Side-chain preferences of a minibinder against a bacterial thioredoxin

The target was a thioredoxin from Synergistota, a member of a family of small proteins that reduce disulfide bonds. Its sequence, possibly one domain of a longer protein, was: MIDLTKENCDAEVREEKNLPVVIDFWGPQCGPCMALKPLYEEMEKEFGDKVKFTAVDCSTNKRVAMSFRVMGLPTFLFFKDGVEVKRLMNQDCTAEAIKTEIQNLIA

The site consisted of a short helical stretch, bearing both basic and hydrophobic side chains, and the loops beside it. The starting design was an 85-residue minibinder: SMIRFIEGELEKARASPYVNIEEFDENYRAFLELRALYDKMDKGEKLSKAELRRTEQLLDQLWDYIIAMNARTQEGKARDKARNQ

Predicted structure:
Amino acid sequence: MIDLTKENCDAEVREEKNLPVVIDFWGPQCGPCMALKPLYEEMEKEFGDKVKFTAVDCSTNKRVAMSFRVMGLPTFLFFKDGVEVKRLMNQDCTAEAIKTEIQNLIA
Amino acid sequence: SMIRFIEGELEKARASPYVNIEEFDENYRAFLELRALYDKMDKGEKLSKAELRRTEQLLDQLWDYIIAMNARTQEGKARDKARNQ
């Protein structure tokens, strides 16, 4: 799991052309975010060789969240060839939906 | 751009039925200050250390306000819907 900050988010996401990237935008005071974290970690065990798994702690990286136009938590972004191809926001962020979109990135 | 995006989010907050006008006006003034700093950078001017710190503070403030307003609006609409059922 790669923790994104303003220093690395361009290289790990926008400049990443060899693997699709998934980004978990979360915060420690976001209950639904915290419930998803262990499920997201299990998806990394299953798909981590084919997809780059990343996360942003929005409580300490608000500028990173803003630069990706994230204004609600949880939010999951899906990137291919450095371009956002899908976005799941708020109550749409279920483990099932996230896994489906990860599988779509690989296909 | 970042400024256009924040402006759009503030327009949504102002239109919310659950907006506190004094709170909105405070944050809109913060937005105007942020926009002035971005205009300075867009003209090629170098910001001082104090101006860079202020830019960061204003972005943090506006992000917190927008997130809180989006949550407040969603919660208020859900509460009013439940009350009307």

The target's helix presented Lys62, Arg63, Ala65 and Met66, while its loops supplied residues including Cys58, Arg69, Val70 and Met71. The binder met this surface with its first and third helices. Each round compared a variant with the parent, meaning the best design up to that point. Nothing here was measured, as all structures and effects came from a structure prediction model.

In the first round, changing isoleucine 6 to leucine in the binder's first helix was predicted to be beneficial. Both side chains rested against the target's Met66, so the contacts did not explain the gain, though leucine's greater preference for helices may have contributed. The Leu6 variant became the parent.

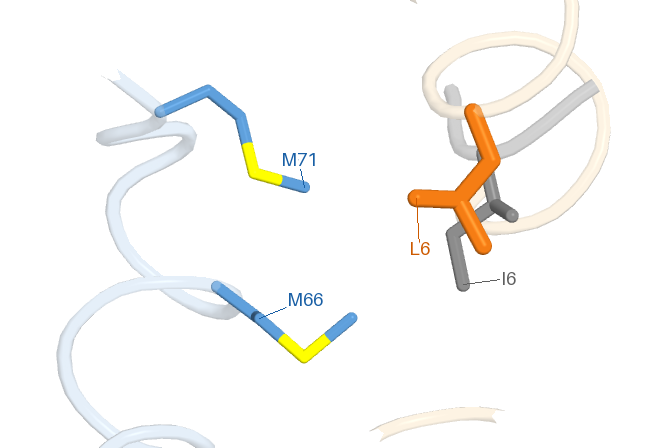
Isoleucine 6 to leucine, with the old side chain in gray, the new one in orange and the target's Met66 and Met71 in blue. In every panel, a dashed line is a polar contact in that particular model; the text goes by what most predictions agree on, which may be fewer bonds.

Round 2 changed asparagine 70 to serine in the third helix and was expected to hurt. Asn70 had made a hydrogen bond to the backbone of the target's Met71, whereas serine only grazed Met71, Gly72 and Asn90. Serine was probably too short to engage this loop well, and Asn70 stayed.

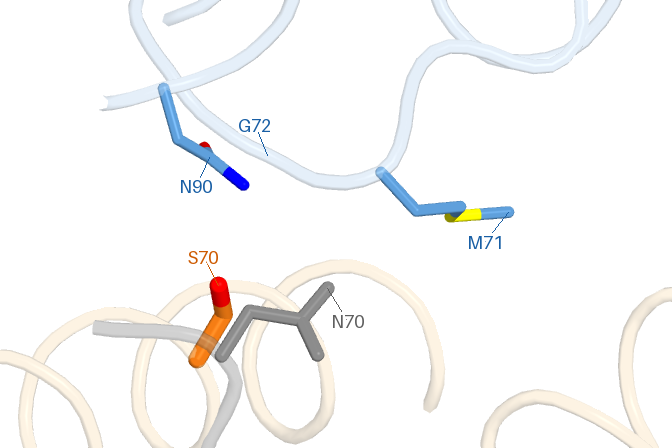
Asparagine 70 to serine, beside the target's Met71, Gly72 and Asn90.

Leucine 59 to histidine, in the third helix, was predicted to be neutral in round 3. Histidine lay against the target's Arg63 and Met66 just as leucine had. A position bordering a charged residue could apparently accept a more polar side chain, but the parent kept Leu59.

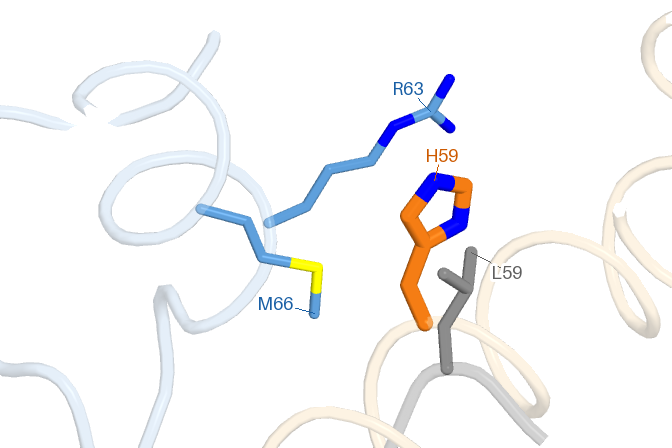
Leucine 59 to histidine, with Arg63 and Met66 of the target.

In round 4, a variant changing isoleucine 66 to alanine in the third helix was predicted to bind worse. Ile66 had packed against the target's Met71, which alanine's methyl group scarcely reached. The binder's neighboring Ile67 also lost contact with the target's Gly72. Reduced hydrophobic cover over the loop was the likely cost, and the change was dropped.

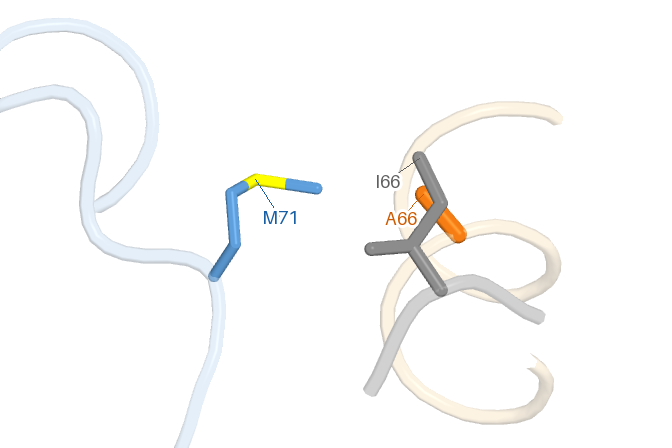
Isoleucine 66 to alanine, next to the target's Met71.

Round 5 changed asparagine 70 to valine, which was predicted to weaken binding greatly. The variant could not be placed reliably on the target, so its contacts were unknown. Valine has no polar side-chain group to replace asparagine's hydrogen bond to the target's Met71 backbone, and its branched shape suits helices poorly. Either could have mattered, and the parent was unchanged.

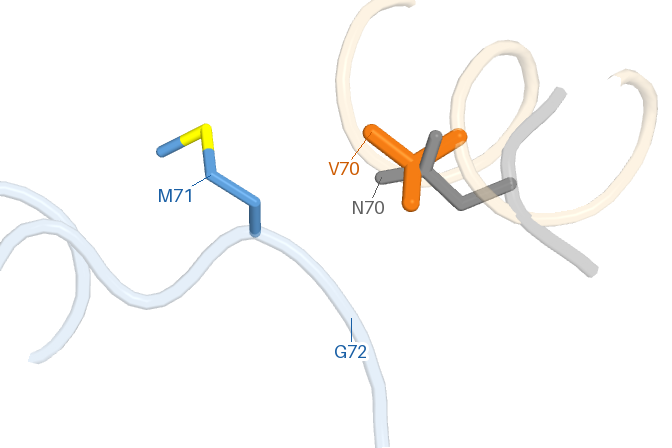
Asparagine 70 to valine, with the target's Met71 and Gly72.

Changing isoleucine 67 to valine in the third helix was expected to help in round 6. Isoleucine had touched the target's Met71 and Gly72, while valine, one carbon smaller, kept only Met71. The smaller side chain may have sat more comfortably against the loop, although the contacts alone did not show why. Val67 joined Leu6 in the new parent.

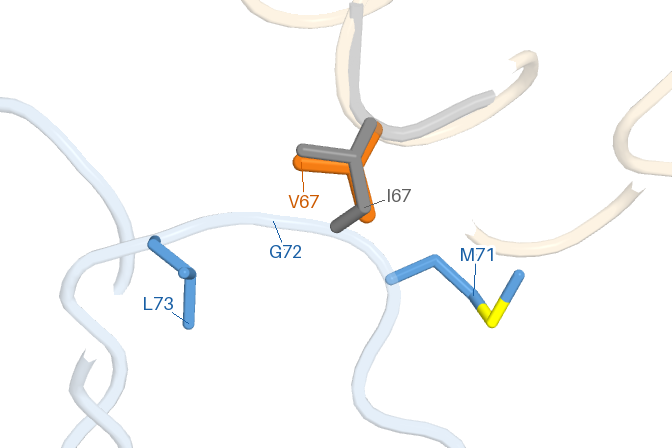
Isoleucine 67 to valine, near the target's Met71, Gly72 and Leu73.

Round 7, aspartate 64 to glutamine in the third helix, was predicted to be strongly deleterious. Asp64 had formed a salt bridge with the target's Lys62, and the variant had no dependable modelled arrangement on the target. Glutamine is longer and uncharged, which suggested that the charge pair helped to position the binder. Asp64 was retained.

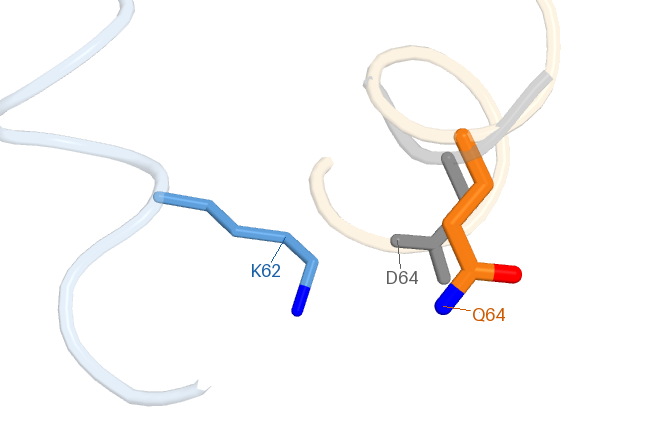
Aspartate 64 to glutamine, with Lys62 of the target.

In round 8, changing aspartate 60 to tryptophan, one helical turn earlier, was expected to hurt badly. Asp60 had lain against the target's Lys62, but with tryptophan the modelled complex was too uncertain to interpret. A large ring may have crowded this spot while also removing a negative charge near the target's basic residues. The change was discarded.

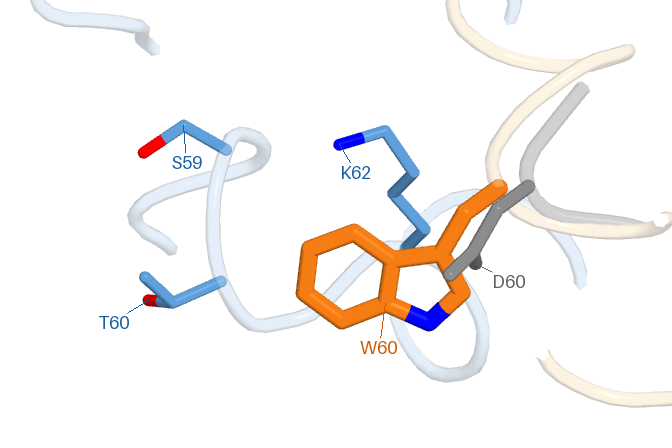
Aspartate 60 to tryptophan, beside the target's Ser59, Thr60 and Lys62.

Round 9 changed glutamate 56 to aspartate in the third helix, with a neutral predicted effect. Both acids leaned on the target's Arg63 and formed a salt bridge with it. The long, flexible arginine could presumably reach a carboxylate at either distance. Glu56 remained in the parent.

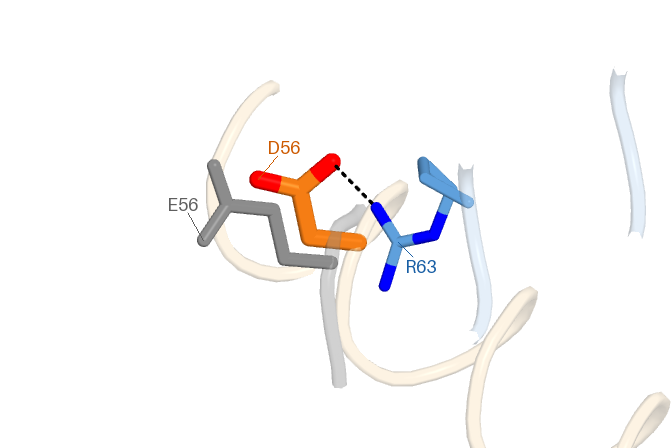
Glutamate 56 to aspartate, with the target's Arg63.

Leucine 59 to proline, in round 10, was predicted to leave binding about the same. Proline preserved the contacts with the target's Arg63 and Met66. Elsewhere, the binder's Asp64 gained packing against the target's Lys62, and its Glu56 lost packing against Arg63. Proline usually disturbs a helix, but this result, like that for histidine, suggested a tolerant position. The parent still carried leucine.

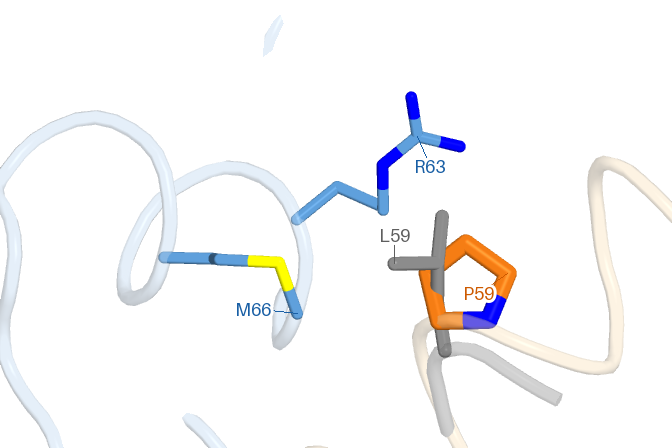
Leucine 59 to proline, alongside the target's Arg63 and Met66.

In round 11, a variant changing tryptophan 63 to asparagine in the third helix was predicted to bind far worse. Trp63 had nestled among the target's Cys58, Lys62, Ala65, Met66, Met71 and Leu73 and donated a hydrogen bond to the Val70 backbone. Asparagine reached only Met66, and the binder's Glu56 and Asp60 lost their packing against the target's Arg63 and Lys62, respectively. A small polar residue probably left this largely nonpolar pocket unfilled, and it was not kept.

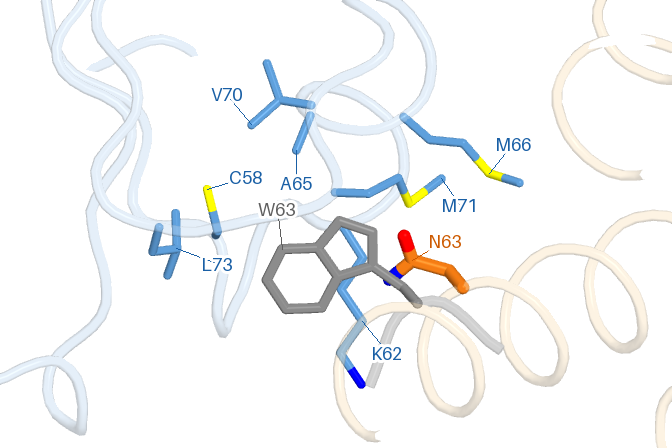
Tryptophan 63 to asparagine, among the target's Cys58, Lys62, Ala65, Met66, Val70, Met71 and Leu73.

In round 12, changing tryptophan 63 to phenylalanine was predicted to strengthen binding greatly. Phenylalanine held on to the target's Cys58, Lys62, Ala65, Met66 and Met71, but gave up Leu73 and the hydrogen bond to Val70. The binder's Val67 now met the target's Leu73 and its Asn70 settled against Gly72, while its Glu56 lost packing against Arg63. The smaller ring may have filled the pocket while letting the helix fit the loop more closely. Phe63 entered the parent alongside Leu6 and Val67.

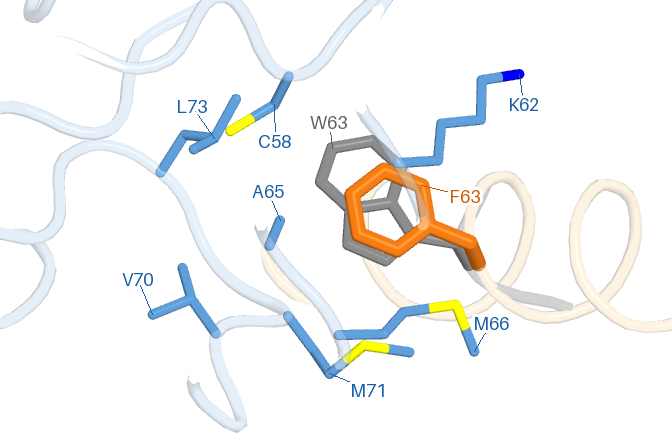
Tryptophan 63 to phenylalanine, among the target's Cys58, Lys62, Ala65, Met66, Val70, Met71 and Leu73.

Round 13 changed glutamate 9 to glutamine in the first helix and was expected neither to help nor to hurt. These similarly shaped side chains both lay along the target's Met71, a contact that seemed not to need a charge. Glu9 stayed.

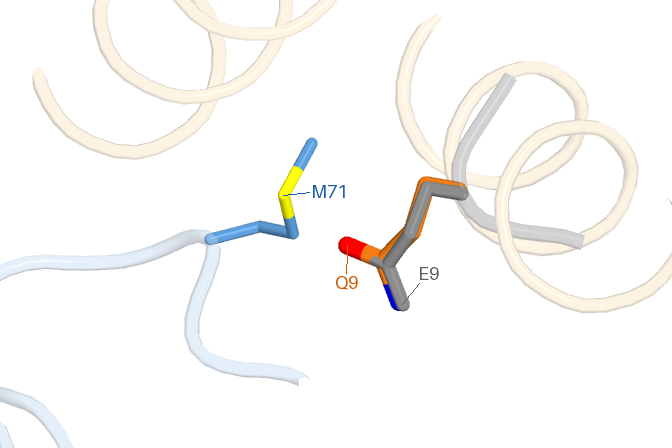
Glutamate 9 to glutamine, next to Met71 of the target.

Phenylalanine 63 to proline was predicted to be highly deleterious in round 14. The ring had occupied the pocket between the target's helix and loops, and no trustworthy placement emerged without it. Proline removed the aromatic surface and may also have distorted the binder's helix. The parent kept Phe63.

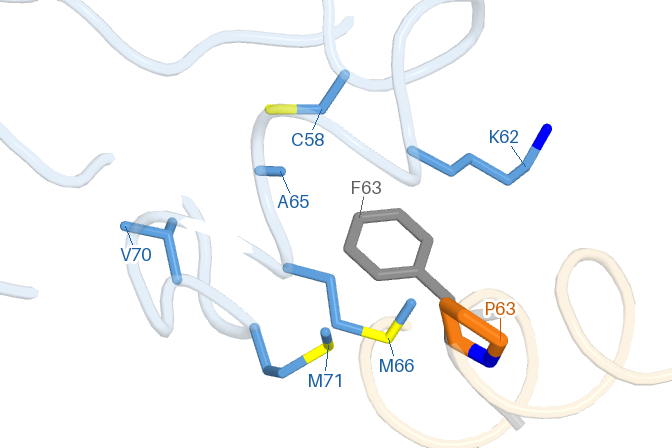
Phenylalanine 63 to proline, with the target's Cys58, Lys62, Ala65, Met66, Val70 and Met71.

In round 15, changing phenylalanine 5 to leucine in the first helix was predicted to be neutral. Leucine maintained the contacts with the target's Arg69 and Met71, although the binder's Leu6 lost touch with the target's Met66. An aliphatic side chain appeared to serve about as well as a ring here, and the change was not carried forward.

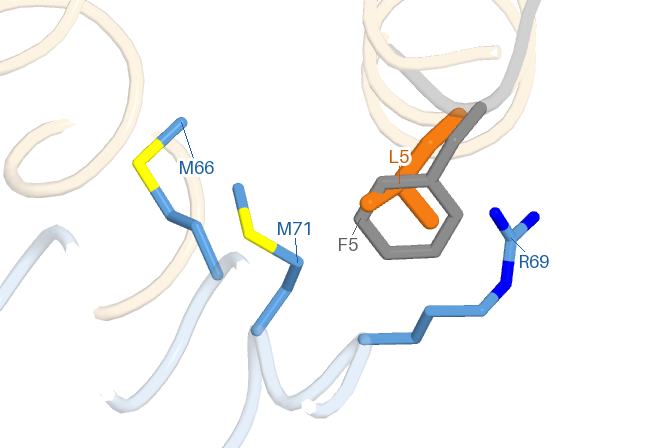
Phenylalanine 5 to leucine, near the target's Met66, Arg69 and Met71.

Round 16 changed phenylalanine 63 to histidine, which was predicted to weaken binding sharply. Histidine still touched the target's Lys62, Ala65, Met66 and Met71, and it made a hydrogen bond to the Val70 backbone as tryptophan had. It lost Cys58, however, and the binder's Asn70 came away from the target's Gly72. The hydrogen bond apparently could not compensate for a smaller, more polar ring, and Phe63 remained.

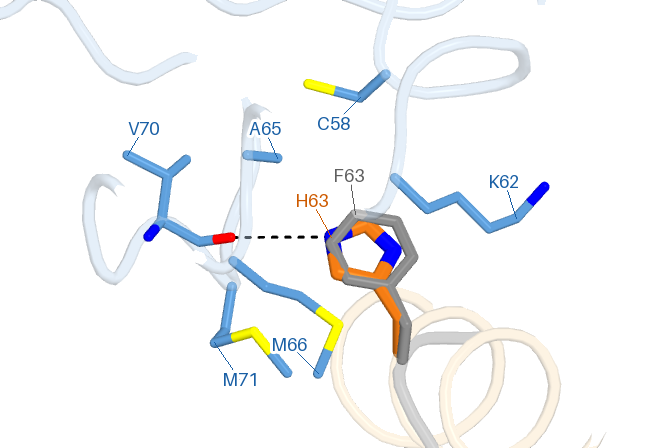
Phenylalanine 63 to histidine, with the target's Cys58, Lys62, Ala65, Met66, Val70 and Met71.

Glutamate 56 to aspartate recurred in round 17, now in the parent containing Phe63, and was again predicted to be neutral. Aspartate kept the salt bridge to the target's Arg63 and added a backbone hydrogen bond with that residue. The two acids still seemed interchangeable, and Glu56 was left in place.

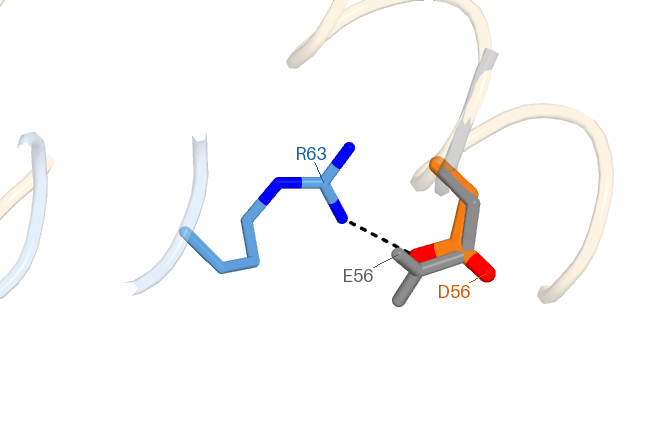
Glutamate 56 to aspartate, beside Arg63 of the target.

In round 18, a variant changing asparagine 70 to aspartate was predicted to bind much worse. In this parent Asn70 rested on the target's Gly72, whereas the variant's position on the target could not be established. Aspartate is nearly the same size, but it is charged and its side chain cannot donate a hydrogen bond, so it may have been a poor neighbor for the loop's backbone carbonyls. The change was rejected.

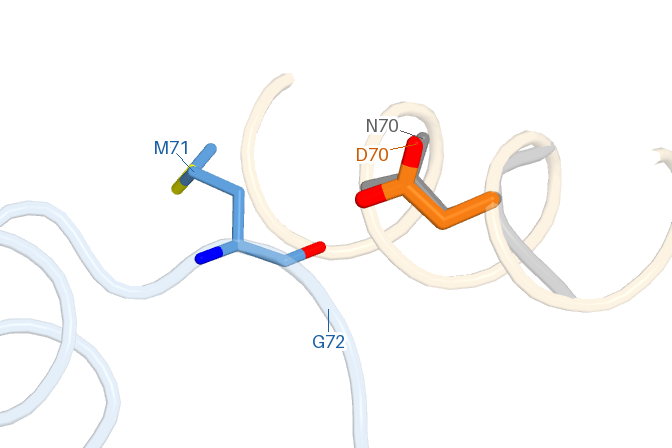
Asparagine 70 to aspartate, with the variant laid onto the parent's pose beside the target's Met71 and Gly72.

The best design overall combined isoleucine 6 to leucine, isoleucine 67 to valine and tryptophan 63 to phenylalanine, and it was predicted to bind far better than the starting design. Its sequence was: SMIRFLEGELEKARASPYVNIEEFDENYRAFLELRALYDKMDKGEKLSKAELRRTEQLLDQLFDYIVAMNARTQEGKARDKARNQ

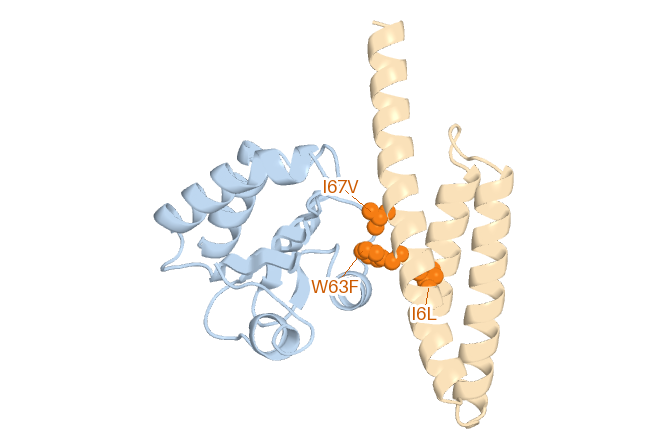
The whole final complex, with the target in pale blue, the binder in pale orange and the side chains that differ from the start as orange spheres.

In this confidently modelled interface, the predictions favored a hydrophobic center built on phenylalanine at binder position 63. Tryptophan, histidine, asparagine and proline all fared much worse there, even though the first two offered a hydrogen bond. Around the target's Met66 and Met71, fit seemed to matter more than size alone, with the binder preferring leucine to isoleucine at position 6, isoleucine to alanine at 66, and valine to isoleucine at 67.

Beside that center, the predictions favored aspartates at binder positions 60 and 64, facing the target's Lys62 and Arg63, and the neutral amide of asparagine at 70, against the target's loop. Binder positions 5, 9, 56 and 59 tolerated the changes tried, although only acids were sampled at 56. The changes to avoid, by these predictions, were a bulky ring at 60, a polar residue or proline at 63, an uncharged replacement such as glutamine at 64, a very small side chain at 66, and serine, valine or aspartate at 70.